A tyrosine on a loop, beside a patch of phenylalanines, marks this site on the molybdopterin synthase sulfur carrier subunit of a Gammaproteobacteria bacterium. The binder is a 69-residue miniprotein that meets it with two helices. All structures and binding effects here are computed, not measured, and may be mistaken.

Target: MQLMSNTNEITVFYFGSIGDHKQSLPSKYSFEKDYTTGKLWNELQSKIDYSGEILVAVNHTYVDMKYVLKHGDEVAFFPPVTGG

Starting binder: NPLSPAERERAEDLLEGLKFLFRMAEKTDNKKQIKMIIAQMESVLRQMTDEDDKELAREKIRTARAKLQ

Computed backbone of the complex, before any changes:
């Protein structure tokens, strides 16, 4: 019998007002199956009281909420800067 | 006074975020996206307290702004 880790791990960065909640959020996140940026955000958002708009980047490129995360991805969440 | 562990962690996180944003600015030629990224970098700079980090952030913001020329 072969025991193997089936876990994907990503690094998550939080910018702007999202970063104010960072103490309640992980900097590393693990998942076992196809997991999208949208599903990730829903999970993270459930841990904090945040209802604003959000942008997401993976590996330094803007993506939408349907992007399928891969092991080793670097994910960043940040609010849009508006009215600035 | 030397930074507490929490203050050091925050300073390191801010610097790491600044560098991530700069790499985003490097990868795109979309000027609207570059302007958005610069605004986020400026927000990070406003939260920084370490003077060497601030100077690096200002340099990176200037470099990103040069892509708008």
């Amino acid at each position: 019998m072969q025991l193997m880790s089936n876990t994907n791990e990503i690094t998550v960065f939080y910018f702007g007002s999202i970063g104010d909640h960072k103490q309640s959020l992980p900097s590393k996140y693990s998942f076992e199956k196809d997991y999208t940026t949208g599903k990730l955000w829903n999970e993270l958002q459930s841990k904090i009281d945040y209802s604003g708009e959000i942008l997401v980047a993976v590996n330094h490129t803007y993506v939408d909420m349907k992007y399928v995360l891969k092991h080793g991805d670097e994910v960043a969440f940040f609010p849009p800067v508006t009215g600035g | 006074n030397p930074l507490s562990p929490a203050e050091r962690e925050r300073a390191e996180d801010l610097l790491e975020g600044l560098k991530f944003l700069f790499r985003m600015a490097e990868k795109t030629d979309n000027k609207k996206q570059i302007k958005m990224i610069i605004a986020q970098m400026e927000s990070v700079l406003r939260q920084m307290t370490d003077e060497d980090d601030k100077e690096l952030a200002r340099e990176k913001i200037r470099t990103a702004r040069a892509k708008l020329q």

The binder's first helix sets Phe20 and Met24 against the target's strands and loops, while its second lies along target Tyr62 and Val81. Each design is made from the parent, the best binder so far.

## Design 1

Is the M36Q and Q40H design predicted to bind better than the starting binder, worse, or the same?

Better, and it becomes the parent. On the second helix, Met36 rests against target Tyr62, which Gln36 only grazes. His40 trades glutamine's hydrogen bond to the target's Pro79 backbone for contact with Phe78. Ring against ring may help, but neither substitution is tested alone.

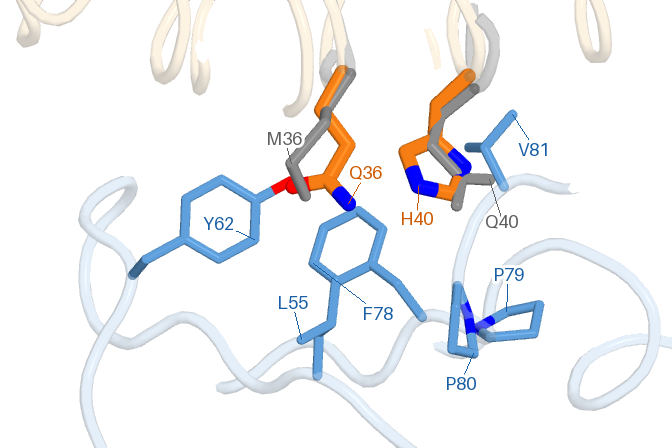
M36Q and Q40H, old side chains gray and new orange, with target residues including Tyr62, Phe78 and Pro79 in blue. Only one of the repeated predictions is pictured each time, with dashes for its possible hydrogen bonds; the text goes by what most predictions agree on, which may be fewer bonds.

## Design 2

Is predicted binding lower or higher after F20V and Q36M?

Much lower. Phe20 touches target Phe13, Phe15, His60 and Ala76, while valine reaches only the phenylalanines. Met36 settles against target Leu55 and Tyr62. Valine is probably too small for this spot, though its effect is not isolated.

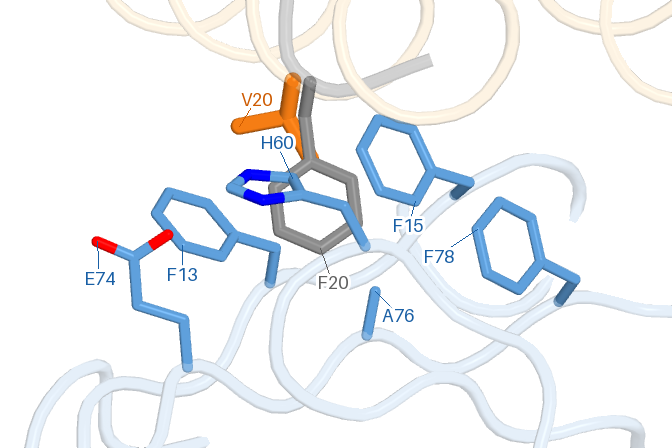
F20V with target Phe13, Phe15, His60 and Ala76.

## Design 3

What consequence do E16Q and Q36H have for modelled binding?

It strengthens, and both substitutions carry forward. On the first helix, Gln16 eases away from target Phe13. Unlike the loosely placed glutamine, His36 meets target Phe78 and hydrogen-bonds to target Tyr62 and the backbone of Pro79 and Pro80. A polar ring plausibly suits this mix of aromatics and exposed backbone.

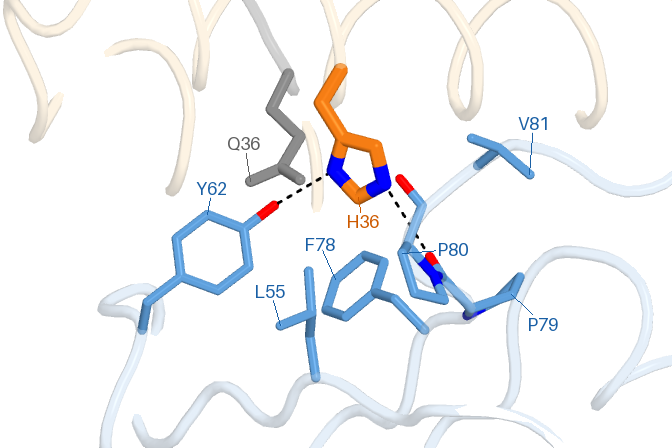
Q36H with target Tyr62, Phe78, Pro79 and Pro80.

## Design 4

If R23N and H36R are introduced, does predicted binding go down?

Yes, it drops. On the first helix, Asn23 keeps arginine's contact with target His60. Arg36 exchanges histidine's hydrogen bonds and aromatic contact for target Leu55, a likely cost. Binder Asp13 also loses its salt bridge to target Lys22.

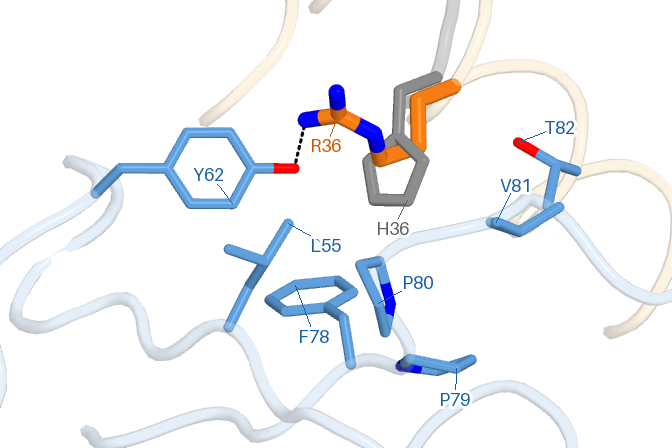
H36R with target Leu55, Tyr62 and Phe78.

## Design 5

What is the expected effect of G17S?

It is expected to diminish binding. Gly17, on the first helix, skims target Phe13 and Phe15. Serine presses on Phe15, which loses binder Val44, while binder Ala39 and His40 move from target Thr82 to Val81. A small polar group may poorly repay the lost hydrophobic contact.

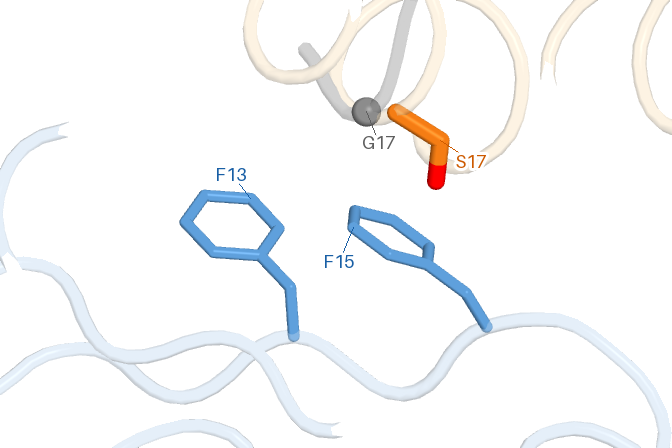
G17S with target Phe13 and Phe15.

## Design 6

Do Q33R and S43Q make predicted binding better, worse, or the same?

About the same, so the parent stays. On the second helix, Arg33 leans on target Tyr62 as glutamine does. Ser43 has no lasting contact and Gln43 scarcely reaches target Gly16, suggesting a peripheral position.

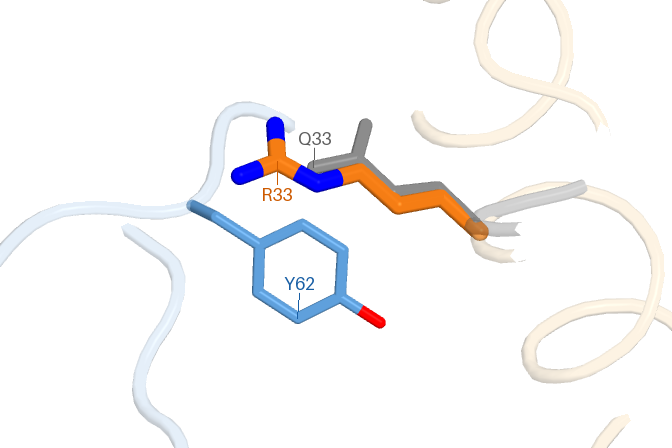
Q33R with target Tyr62.

## Design 7

Is computed binding lower or higher after F20Y and H36L?

Far lower. Tyr20 gains target Phe78 and a hydrogen bond to the His60 backbone, but gives up Ala57 and Glu74. Leu36 still touches target Tyr62, yet its side chain cannot form histidine's hydrogen bonds. The binder also shifts, making the cause hard to assign.

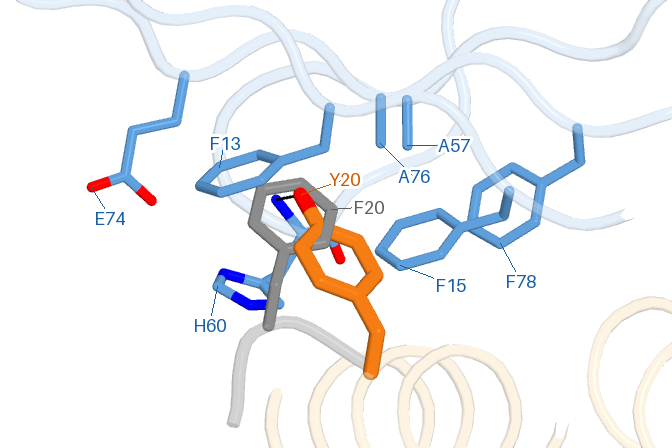
F20Y with target Phe13, Phe15, His60 and Phe78.

## Design 8

What do G17A and V44A do to predicted binding?

They weaken it. Ala17 sits against target Phe15, which glycine only brushes, but shortening Val44 takes that second-helix residue off the same ring. The added methyl group apparently fails to compensate.

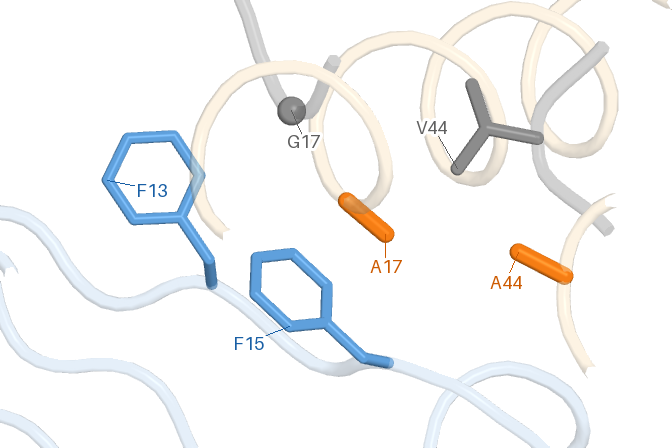
G17A and V44A with target Phe13 and Phe15.

## Design 9

With Q16E and G17H, does modelled binding go down?

No, it holds roughly steady, and the parent stays. Faint contacts firm up, Glu16 against target Phe13 and Phe15, and His17 against Phe15. However, the binder shifts and its Leu21 leaves target Phe15 and Phe78, so gains and losses may cancel.

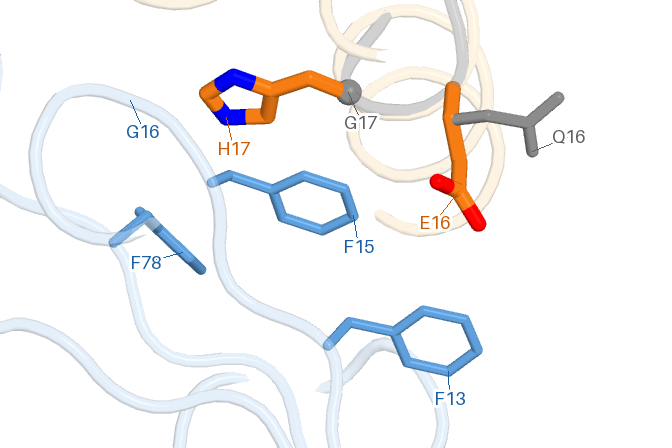
Q16E and G17H with target Phe13 and Phe15, the old binder overlaid on the new pose.

## Design 10

What effect is expected from H36L and H40Q?

Diminished binding. Leu36 loses histidine's hydrogen bonds and hardly reaches target Tyr62. Gln40 bonds to the target's Pro79 backbone and touches Pro80, but lacks histidine's contacts with target Phe15, Phe78 and Thr82. The binder shifts, and removing both rings may loosen its second helix.

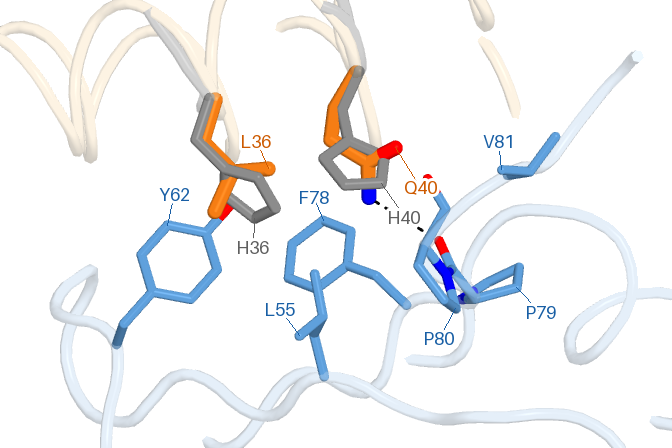
H36L and H40Q with target Tyr62, Phe78 and Pro79, the old binder overlaid on the new pose.

## Design 11

Is H40F predicted to bind better than the parent, worse, or the same?

Essentially the same, and it is not kept. Phe40 retains histidine's contacts with target Phe15, Phe78, Pro79 and Thr82 and adds Gly16, while binder His36 loses its bond to Pro79. In this parent, ring shape seems to matter more at position 40 than histidine's polarity.

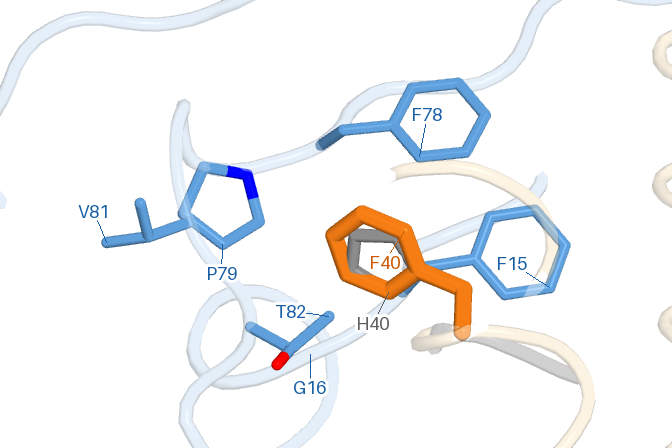
H40F with target Phe15, Gly16, Phe78 and Pro79.

## Design 12

Is predicted binding lower or higher after L21I and H40Y?

Much lower. On the first helix, Leu21 touches target Phe15 and Phe78, but isoleucine, branching nearer the backbone, holds neither. Tyr40 gains target Val81 and a hydrogen bond to the Pro79 backbone while leaving Phe15 and Thr82. Binder Val44 leaves Phe15 too, so uncovering that ring may explain the drop.

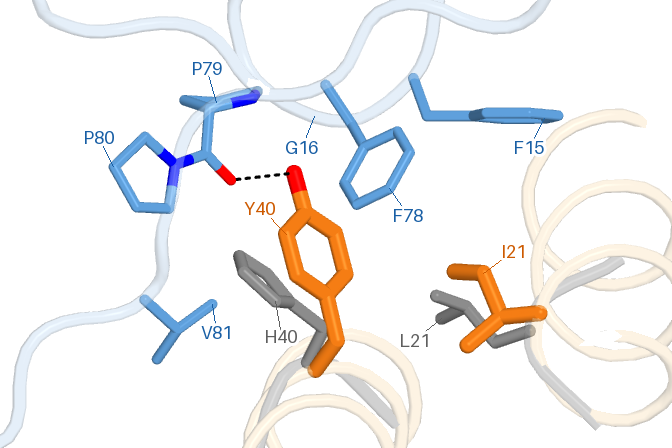
L21I and H40Y with target Phe15, Phe78 and Pro79, the old binder overlaid on the new pose.

## Design 13

What consequence do R23M and H36N have for computed binding?

It becomes far weaker. Met23 preserves contact with target His60. Asn36 keeps the hydrogen bond to target Tyr62 but loses Phe78 and the backbone bonds, suggesting that the tyrosine bond alone cannot replace histidine's fit. Binder Val44 also parts from target Phe15.

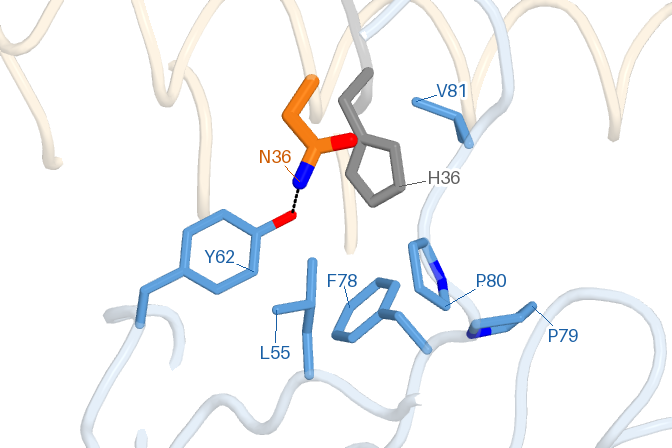
H36N with target Tyr62, Phe78, Pro79 and Pro80.

## Design 14

If G17F is introduced, does predicted binding go down?

No, it goes up, giving a new parent. Where glycine offers almost nothing, Phe17 lies against target Phe15 and Phe78. The binder shifts, its Leu21 leaves those rings, and its Glu9 forms a salt bridge with target Lys22. A large nonpolar ring probably covers this patch better than serine, alanine or histidine can.

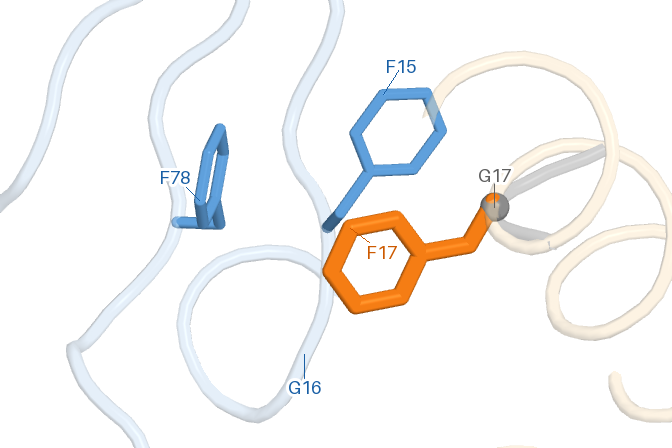
G17F with target Phe15, Gly16 and Phe78, the old binder overlaid on the new pose.

## Design 15

What is the expected effect of E9D and M24F?

They are expected to diminish binding sharply. The shorter Asp9 loses the salt bridge to target Lys22. Phe24 keeps methionine's contacts with target Ala57, His60 and Tyr62 but swaps Phe78 for Thr61, and binder Ile37 comes off Tyr62. Lost reach, a rigid ring, or both could be responsible.

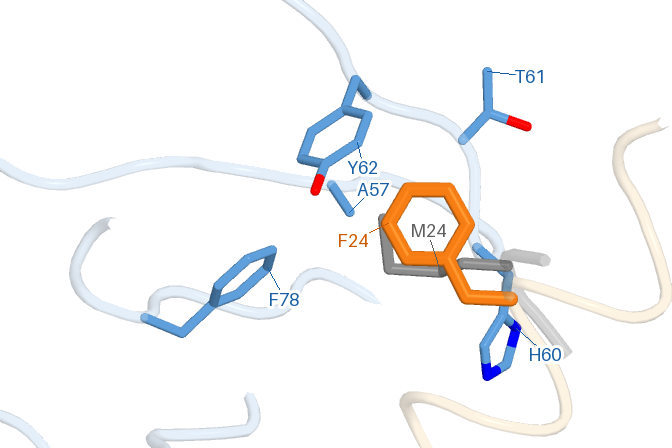
M24F with target Ala57, His60, Thr61, Tyr62 and Phe78.

## Design 16

Do F20Y and R23L leave modelled binding better, worse, or the same?

About the same, and neither is kept. Tyr20 trades target Ala57 for a hydrogen bond to the His60 backbone, while Leu23 touches target His60 as arginine does. This hints that H36L drives the loss in design 7, although the parents differ.

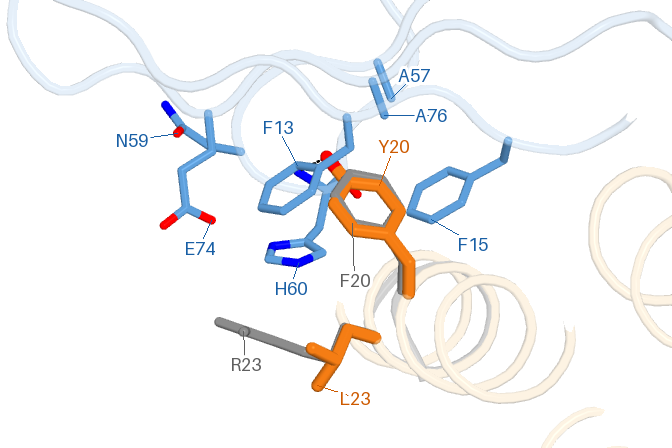
F20Y and R23L with target Phe13, Phe15, Ala57 and His60.

## Design 17

Is predicted binding lower or higher after F20Q?

Lower. Gln20 hydrogen-bonds to target His60 and still meets Phe15, but loses Phe13, Ala57 and Ala76. The polar bond seems a poor exchange for a ring's broad hydrophobic contact.

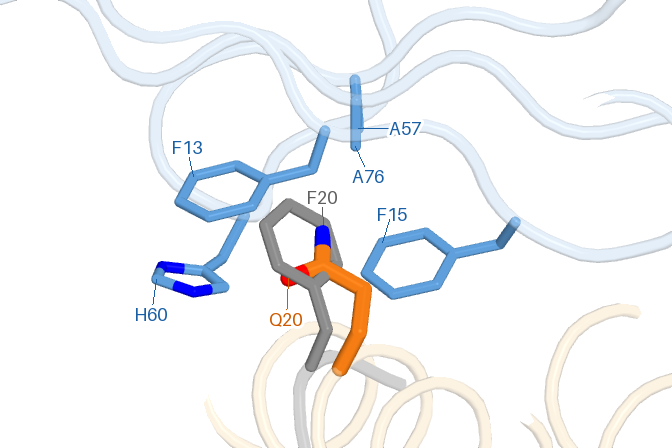
F20Q with target Phe13, Phe15, Ala57, His60 and Ala76.

## What the predictions favor

The best binder is design 14, carrying E16Q, G17F, M36H and Q40H. It is predicted to bind far better than the start, with a confidently modelled interface.

Final binder: NPLSPAERERAEDLLQFLKFLFRMAEKTDNKKQIKHIIAHMESVLRQMTDEDDKELAREKIRTARAKLQ

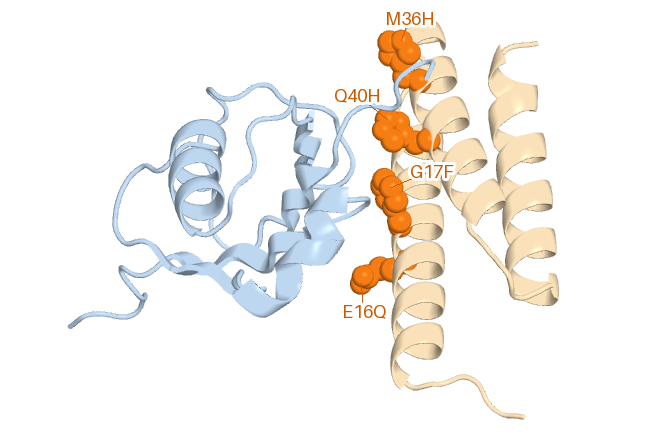
The final complex, target pale blue and binder pale orange, with side chains that differ from the start as orange spheres.

The predictions favor aromatic cover for the target's Phe13, Phe15 and Phe78. On the binder, that means phenylalanine at 17, phenylalanine or possibly tyrosine at 20, and histidine at 40, where phenylalanine does as well in an earlier parent. Flexible Met24 spans target Ala57, His60, Tyr62 and Phe78, while binder Glu9 and Asp13 pair with target Lys22.

Binder His36 is also favored, with caution: every design replacing it fares worse, but each has a second substitution, and it is not among the final model's steady contacts.

The predictions disfavor serine or alanine at 17, valine or glutamine at 20, and the pairs L21I with H40Y and E9D with M24F. At this site, a new hydrogen bond does not appear to repay lost hydrophobic packing.